Interviewer: The target is the secretion system C-terminal sorting domain-containing protein from Candidatus Coatesbacteria bacterium RBG_13_66_14.

Target sequence: MNFPGPRGKLALSVYPSPASGSFTVDYTLPVDGRISISLYDLSGRRVATLLDEETAAGRHELTYDASPLLPGVYLVHFDTDAGSLTRRVVVAR

Starting minibinder: QHLIYKGKNVLAELDPETLTAFGIDFLEYLQDEKGISLKDAMLFMRVINKAVESNIKPDLDYIKRELSKEDPEKAKKIMKILEEALQ

Computed backbone of the complex, before any changes:
């Protein structure tokens, strides 16, 4: 018999900032569904798609290699059927 | 860290780095608290970036005007939220 555990609220955390090589995207999905995680520059250009797939409810993380990016401020956008969250990350040398 | 902003002309007093940081703070607020899409929140950020790049010190009238050029209906919504946040 499996009891469903408590599900997290929709959440997004990105660290470290500043990042000098890679950063971690720590995200929580409250119910199963399709999600996307994308990276934008401040002009609104999508510079990468980090994830776009069906994802189980719960807490997840991924690591992104930001070393090809120019130094600057970027936005990590987490988009789900339950809502969207955005967090900045500073990419440094 | 939160930046504390008061007064209707406070944005025009900010140096470029602080103004950019405010733009990002407000974008996150629009997304997280007001359910504004990233596409719409980026309208605001583009206006802030344009002001920074042009050495313009944006007051609220400037921001309203520039947003209205992009989308007058969304400009009204964003400006209402901005004005409430700055009081």
């Amino acid at each position: 018999m499996n009891f469903p555990g408590p599900r997290g609220k929709l959440a997004l955390s990105v660290y470290p900032s500043p990042a000098s090589g890679s950063f971690t995207v720590d995200y929580t999905l409250p119910v199963d569904g399709r999600i996307s995680i994308s990276l934008y520059d401040l002009s609104g250009r999508r510079v990468a798609t980090l994830l776009d797939e069906e994802t189980a409810a719960g807490r997840h993380e991924l690591t992104y290699d930001a070393s090809p990016l120019l130094p600057g401020v970027y936005l990590v956008h987490f988009d789900t059927d339950a809502g969207s969250l955005t967090r900045r990350v500073v990419v440094a040398r | 860290q939160h930046l504390i902003y008061k007064g209707k002309n406070v944005l025009a007093e900010l140096d470029p780095e602080t103004l950019t940081a405010f733009g990002i703070d407000f974008l996150e607020y629009l997304q997280d608290e007001k359910g504004i899409s990233l596409k719409d929140a980026m309208l605001f950020m583009r206006v802030i970036n344009k002001a920074v790049e042009s050495n313009i010190k944006p007051d609220l009238d400037y921001i309203k005007r520039e947003l209205s050029k992009e989308d007058p209906e969304k400009a009204k919504k964003i400006m209402k939220i901005l004005e409430e946040a700055l009081q």

Designer: Every structure and binding outcome we discuss is a computational prediction, not a measurement.

Interviewer: The first step changes the binder's Ala21 to Asn, in helix 2. What happens?

Designer: It is predicted to improve binding, and this design becomes the parent. The contacts offer no clear reason, since both side chains only graze target Arg88. The binder's Asn49 gains contact with target Leu42, while its Gln31 and Asp32 lose contacts with target His77 and Leu85, respectively.

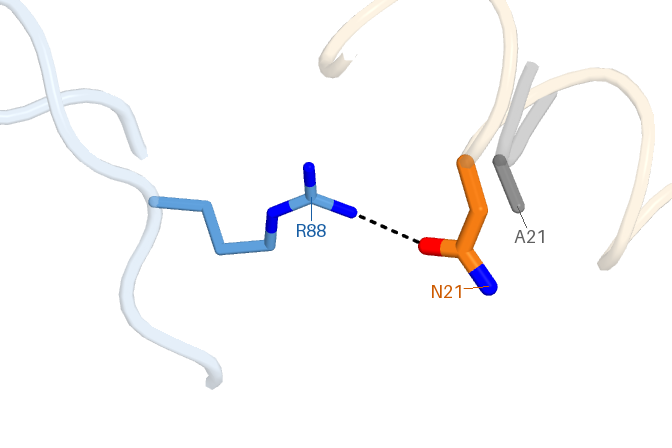
Ala21 to Asn beside target Arg88, with old side chains gray, new ones orange and target residues blue. Each close-up shows one of several predicted models, with close polar atoms joined by dashes; some don't hold up in repeat predictions, and the text doesn't count them.

Interviewer: What about Glu28 to Pro with Asp32 to Asn, in the same helix?

Designer: Predicted affinity falls, so the parent stays. Glu28 and Asp32 form salt bridges with target Arg88 and Arg87, respectively, and both disappear. Pro28 makes no lasting contact, and Asn32 only brushes the target. Lost charge pairing or proline's strain on the helix could be responsible.

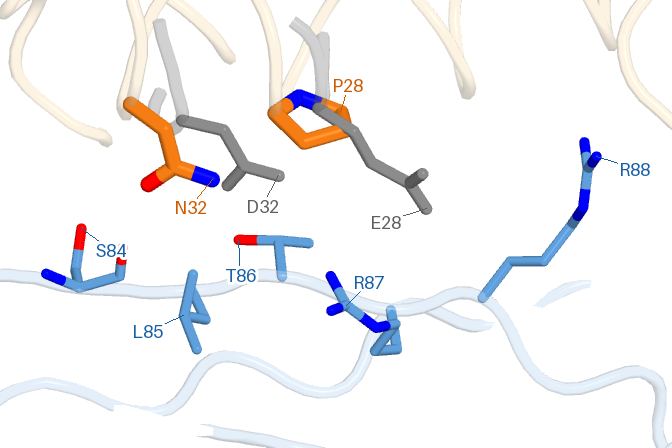
Glu28 to Pro and Asp32 to Asn, with target Ser84 through Arg88.

Interviewer: And Met42 to Arg, in binder helix 3?

Designer: That is predicted to be severely damaging and is dropped. Met42 rests against target Leu75, whereas the arginine variant cannot be placed reliably on the target. A charged group probably suits this hydrophobic spot poorly.

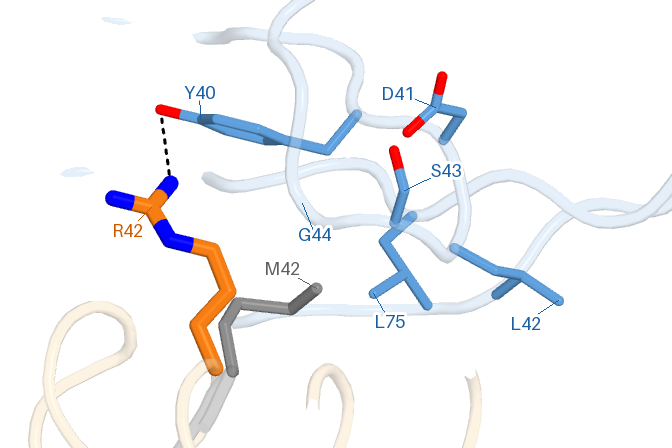
Met42 to Arg, with target Tyr40 through Gly44 and Leu75.

Interviewer: How does Asp25 to Gly with Leu27 to Phe fare, in helix 2?

Designer: It is far inferior by the score, with no trustworthy binding arrangement. In the parent, which stays, Asp25 pairs with target Arg88 and Leu27 lies against target Thr86. Glycine removes the charge and tends to loosen helices, while phenylalanine may crowd the interface. Either could explain it.

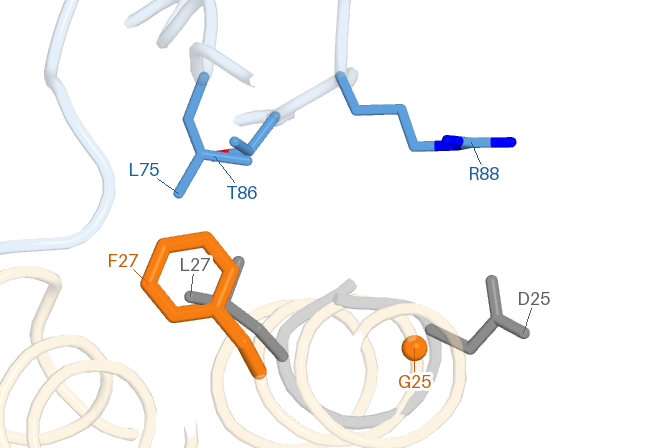
Asp25 to Gly and Leu27 to Phe, with target Leu75, Thr86 and Arg88.

Interviewer: What does Glu28 to Asp do alone?

Designer: It is expected to reduce affinity, so Glu28 stays. One carbon shorter, aspartate gives up the salt bridge to target Arg88, instead touching target Leu85 and hydrogen bonding to Thr86. The binder shifts, and its Asp25 and Asp32 lose their salt bridges too. Reach seems to matter even with the charge unchanged.

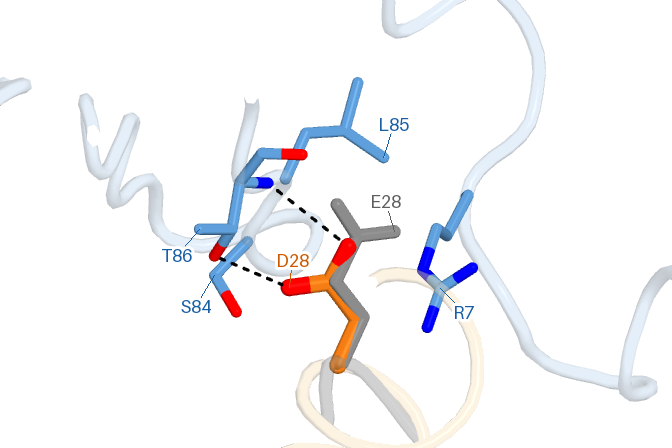
Glu28 to Asp near target Ser84, Leu85 and Thr86, with the old binder overlaid on the new pose.

Interviewer: Suppose Asn21 to Tyr comes with Glu28 to Ser?

Designer: Predicted affinity falls sharply, and neither is kept. The placement of the binder becomes uncertain. Serine is too short and neutral to replace Glu28's salt bridge with target Arg88, but the bulky tyrosine, replacing a residue that grazes that arginine, may share the blame.

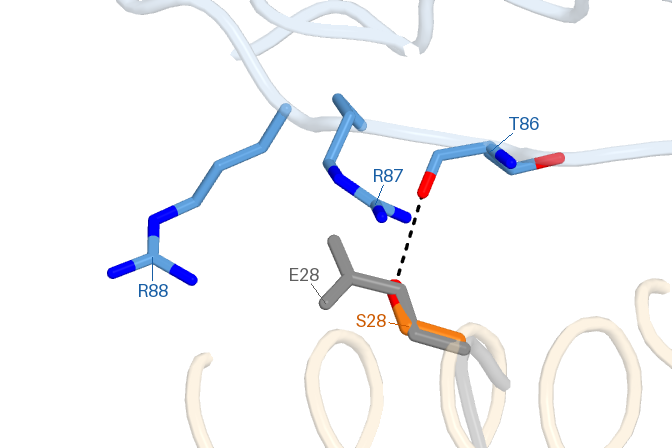
Glu28 to Ser, with target Thr86, Arg87 and Arg88.

Interviewer: What about Leu38 to Phe, in helix 3?

Designer: This is predicted to be strongly advantageous, giving a new parent. Leucine lies against target Tyr40 and His77, and phenylalanine keeps both while also reaching target Thr86. The broader ring probably fills this partly aromatic surface better. The binder's Gln31 also gains a hydrogen bond to target Ser84.

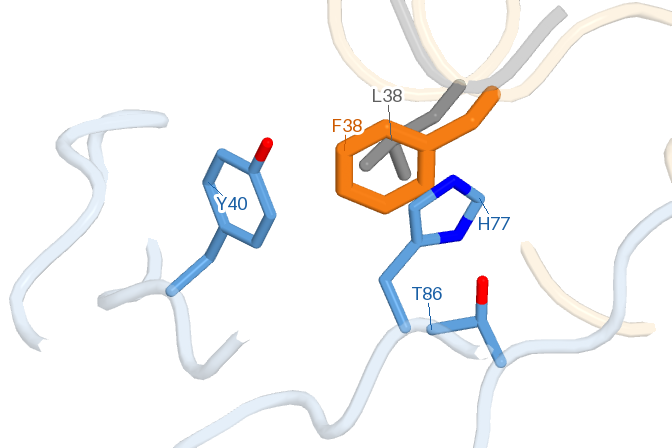
Leu38 to Phe, with target Tyr40, His77 and Thr86.

Interviewer: With Phe38 in place, how does Glu28 to Asp do?

Designer: It is predicted to impair binding and is set aside. The salt bridge to target Arg88 gives way to glancing contacts with that residue and Thr86. Binder Gln31 loses its bond to target Ser84, and binder Asp32 its pairing with target Arg87.

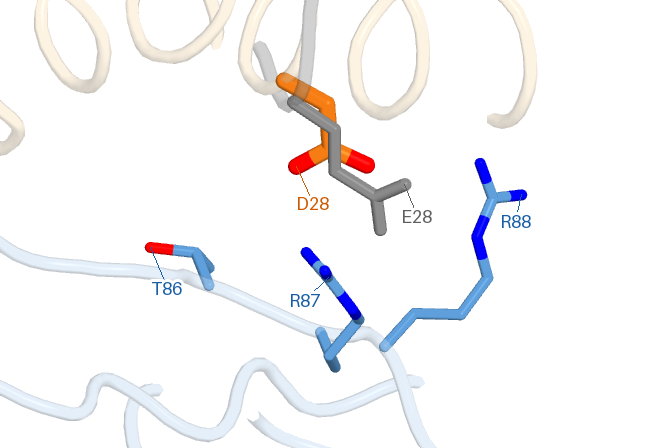
Glu28 to Asp, with target Thr86, Arg87 and Arg88.

Interviewer: And Glu28 to Tyr, together with Arg46 to Val in helix 3?

Designer: The pair is predicted to be tolerated, with no real gain, so the parent stands. Tyr28 lies along target Thr86 and Arg87 and hydrogen bonds to the backbone of Arg88, perhaps offsetting the lost salt bridges from binder positions 28 and 32. Val46 touches target Ser43, as arginine does. A charge at 28 seems dispensable in this combination.

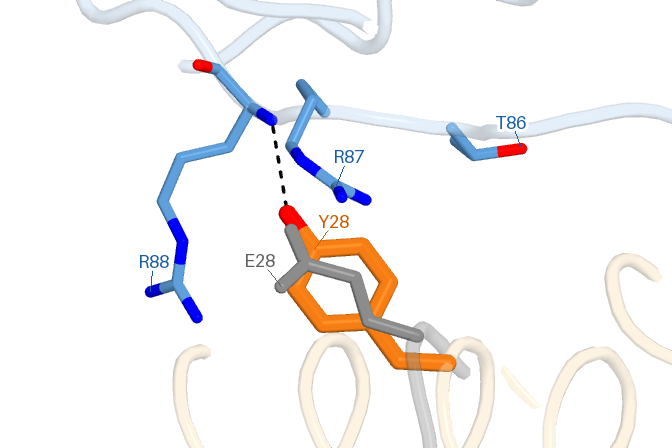
Glu28 to Tyr, with target Thr86, Arg87 and Arg88.

Interviewer: What comes of Asp25 to Thr with Gln31 to Asn, both in helix 2?

Designer: The variant is inferior by the score and is dropped. Asn31 preserves glutamine's hydrogen bonds to target Ser84 and Thr86, but Thr25 offers target Arg88 only a hydrogen bond in place of a salt bridge. I suspect the missing charge, though the two effects cannot be separated.

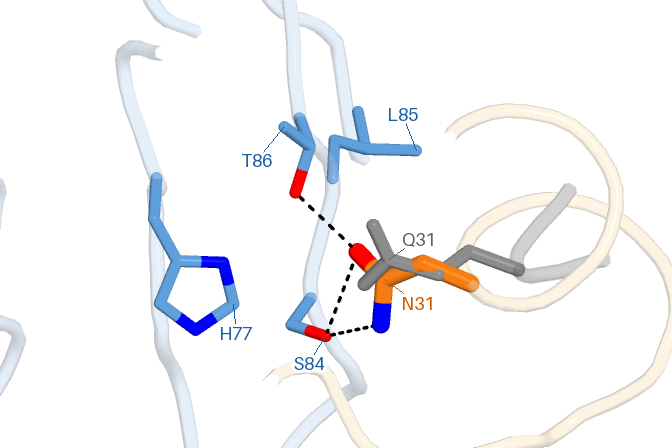
Gln31 to Asn, with target His77, Ser84, Leu85 and Thr86.

Interviewer: How about Asn49 to His, in helix 3?

Designer: Predicted affinity is essentially unchanged, and Asn49 stays. Histidine keeps the contact with target Leu42 and adds one with Ser43, so there appears to be room for a larger polar residue beside this target loop.

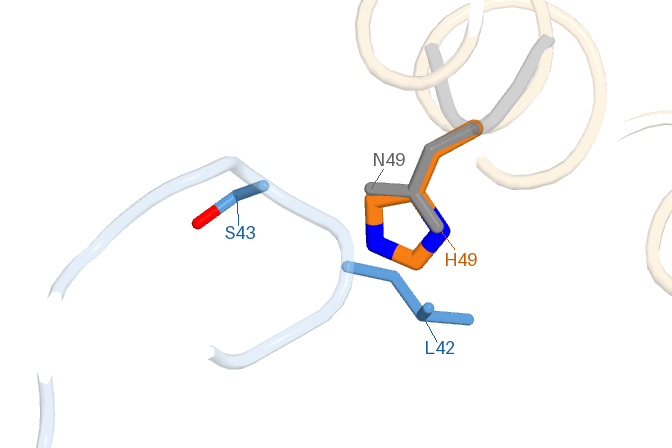
Asn49 to His, with target Leu42 and Ser43.

Interviewer: What happens with Leu27 to Asn and Phe38 to Tyr?

Designer: They are expected to reduce affinity greatly, so both are discarded. No dependable complex emerges. Both original residues press against target Thr86, and Phe38 also meets target Tyr40 and His77. Each substitution brings a polar group into that packing, which may be costly to bury.

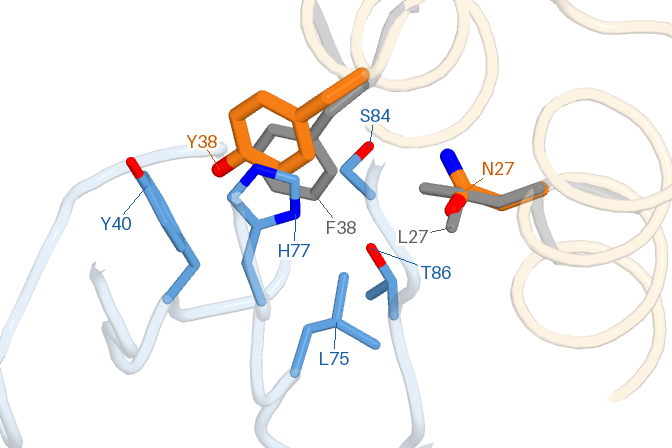
Leu27 to Asn and Phe38 to Tyr, overlaid on the parent's pose, with target Tyr40, His77 and Thr86.

Interviewer: And Asp25 to Lys by itself?

Designer: It is predicted to be damaging, and Asp25 is retained. Lysine hardly meets target Arg88, and the binder's Glu28 loses its salt bridge to that arginine as well. Putting a positive charge beside another plausibly disturbs both pairings.

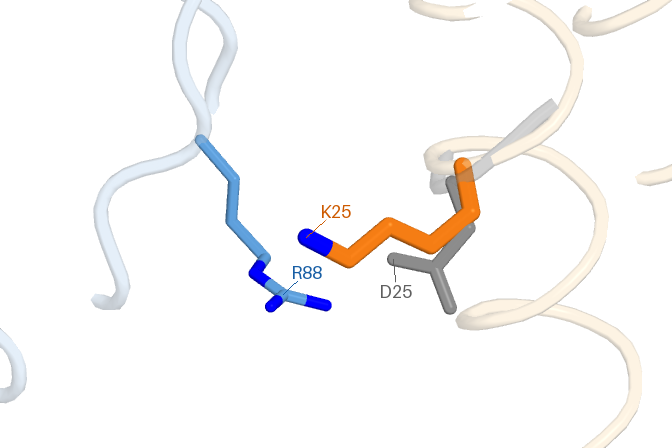
Asp25 to Lys, with target Arg88.

Interviewer: What of Ile4 to Pro, in a binder loop, with Gln31 to Glu?

Designer: Predicted affinity rises, and both enter the parent. Glu31 keeps the hydrogen bonds to target Ser84 and Thr86, adds one to the Thr86 backbone, and nestles against Ser84 and Leu85. Carboxylates are good hydrogen bond acceptors, which may suit this strand. Position 4 makes no lasting target contact either way, though an indirect contribution remains possible.

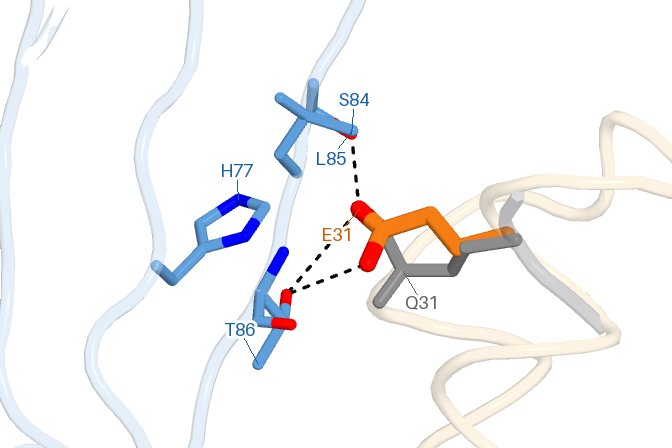
Gln31 to Glu, with target His77, Ser84, Leu85 and Thr86.

Interviewer: How do Thr20 to Ile and Asp32 to Glu fare, in helix 2?

Designer: Together they are expected to enhance affinity, and they are carried forward. Threonine only skims target Leu42, while the more hydrophobic isoleucine settles against it. The longer Glu32 keeps the salt bridge to target Arg87 and adds contact with Leu85. Either or both could supply the gain.

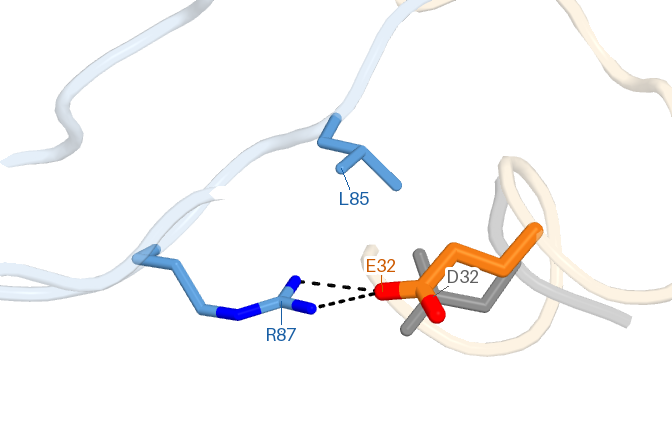
Asp32 to Glu, with target Leu85 and Arg87.

Interviewer: What does Asn49 to Val do?

Designer: It is predicted to impair binding, so the parent stays. Valine still touches target Leu42, but the binder's Ile20 and Met42 both lose hold of that leucine, and Met42 also leaves target Gly44. Branching close to the backbone, which asparagine and histidine lack, may unsettle the neighboring packing.

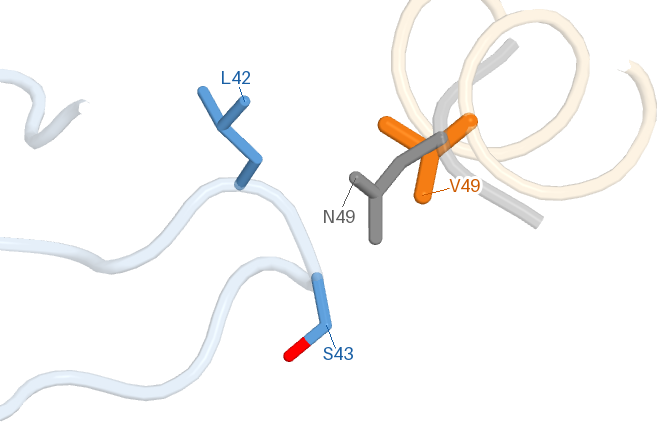
Asn49 to Val, with target Leu42 and Ser43.

Interviewer: And Glu28 to Asp on this parent?

Designer: Predicted affinity falls steeply, and it is rejected. Aspartate pairs with target Arg87 instead of Arg88 and hydrogen bonds to the Thr86 backbone. Binder Asn21 rearranges its contacts with target Arg88, and binder Glu31 loses its bond to target Ser84 and its contact with Leu85. The new salt bridge apparently cannot compensate.

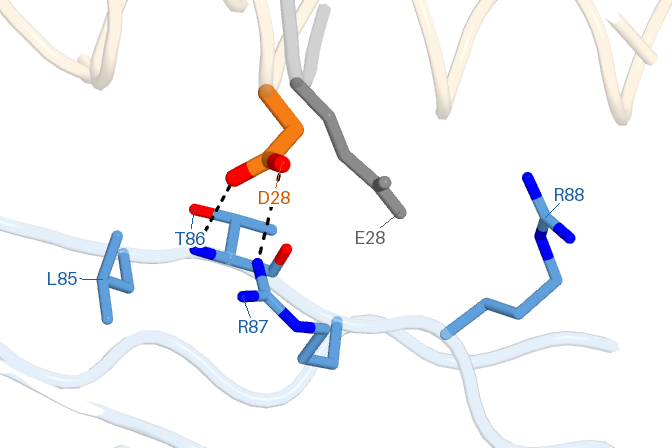
Glu28 to Asp, with target Leu85 through Arg88.

Interviewer: What about Phe38 to Gln with Asn49 to Pro?

Designer: That variant is far inferior by the score, and no credible docking arrangement is found. Glutamine removes the ring that covers target Tyr40, His77 and Thr86, while proline may distort helix 3 where it meets target Leu42. Neither is kept.

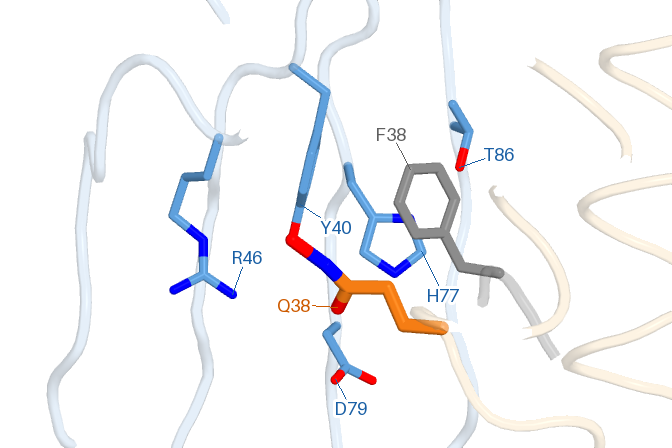
Phe38 to Gln, with target Tyr40, His77 and Thr86.

Interviewer: Which design comes out best overall?

Designer: The one carrying Ile4 to Pro, Thr20 to Ile, Ala21 to Asn, Gln31 to Glu, Asp32 to Glu and Leu38 to Phe. It is far superior to the start by the score, and its interface is predicted with confidence.

Final sequence: QHLPYKGKNVLAELDPETLINFGIDFLEYLEEEKGISFKDAMLFMRVINKAVESNIKPDLDYIKRELSKEDPEKAKKIMKILEEALQ

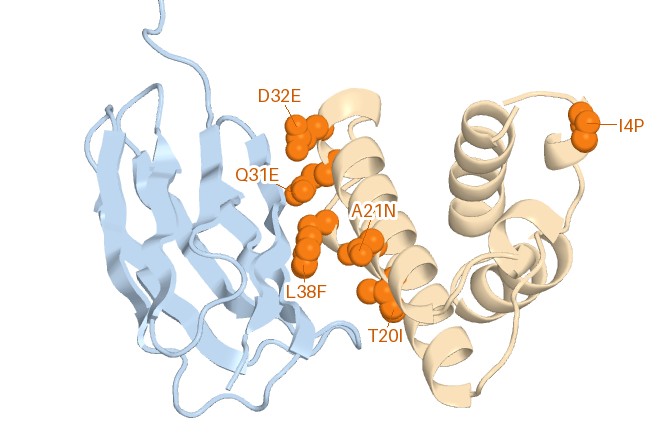
The final complex, with the target pale blue, the binder pale orange and side chains that differ from the start as orange spheres.

Interviewer: So what does this target want from a binder?

Designer: The predictions favor hydrophobic packing beside a row of acidic side chains. Binder Phe38 covers target Tyr40, His77 and Thr86, and is the clearest single gain. Binder Ile20, Ile24 and Met42 gather around target Leu42, the latter two also reaching Leu75, while binder Leu27 rests on target Thr86. At binder position 49, asparagine or histidine suits the neighboring target loop.

Along the target's strand, they favor binder Asp25 and Glu28 pairing with Arg88, and binder Asn21 hydrogen bonding to it. Binder Glu32 pairs with target Arg87, and binder Glu31 hydrogen bonds to target His77, Ser84 and Thr86.

On the binder, they argue against shortening Glu28, a positive charge at 25 or 42, and valine at 49. More tentatively, since these come only in paired substitutions, they disfavor polar replacements at 27 and 38, and proline or glycine within the contacting helices.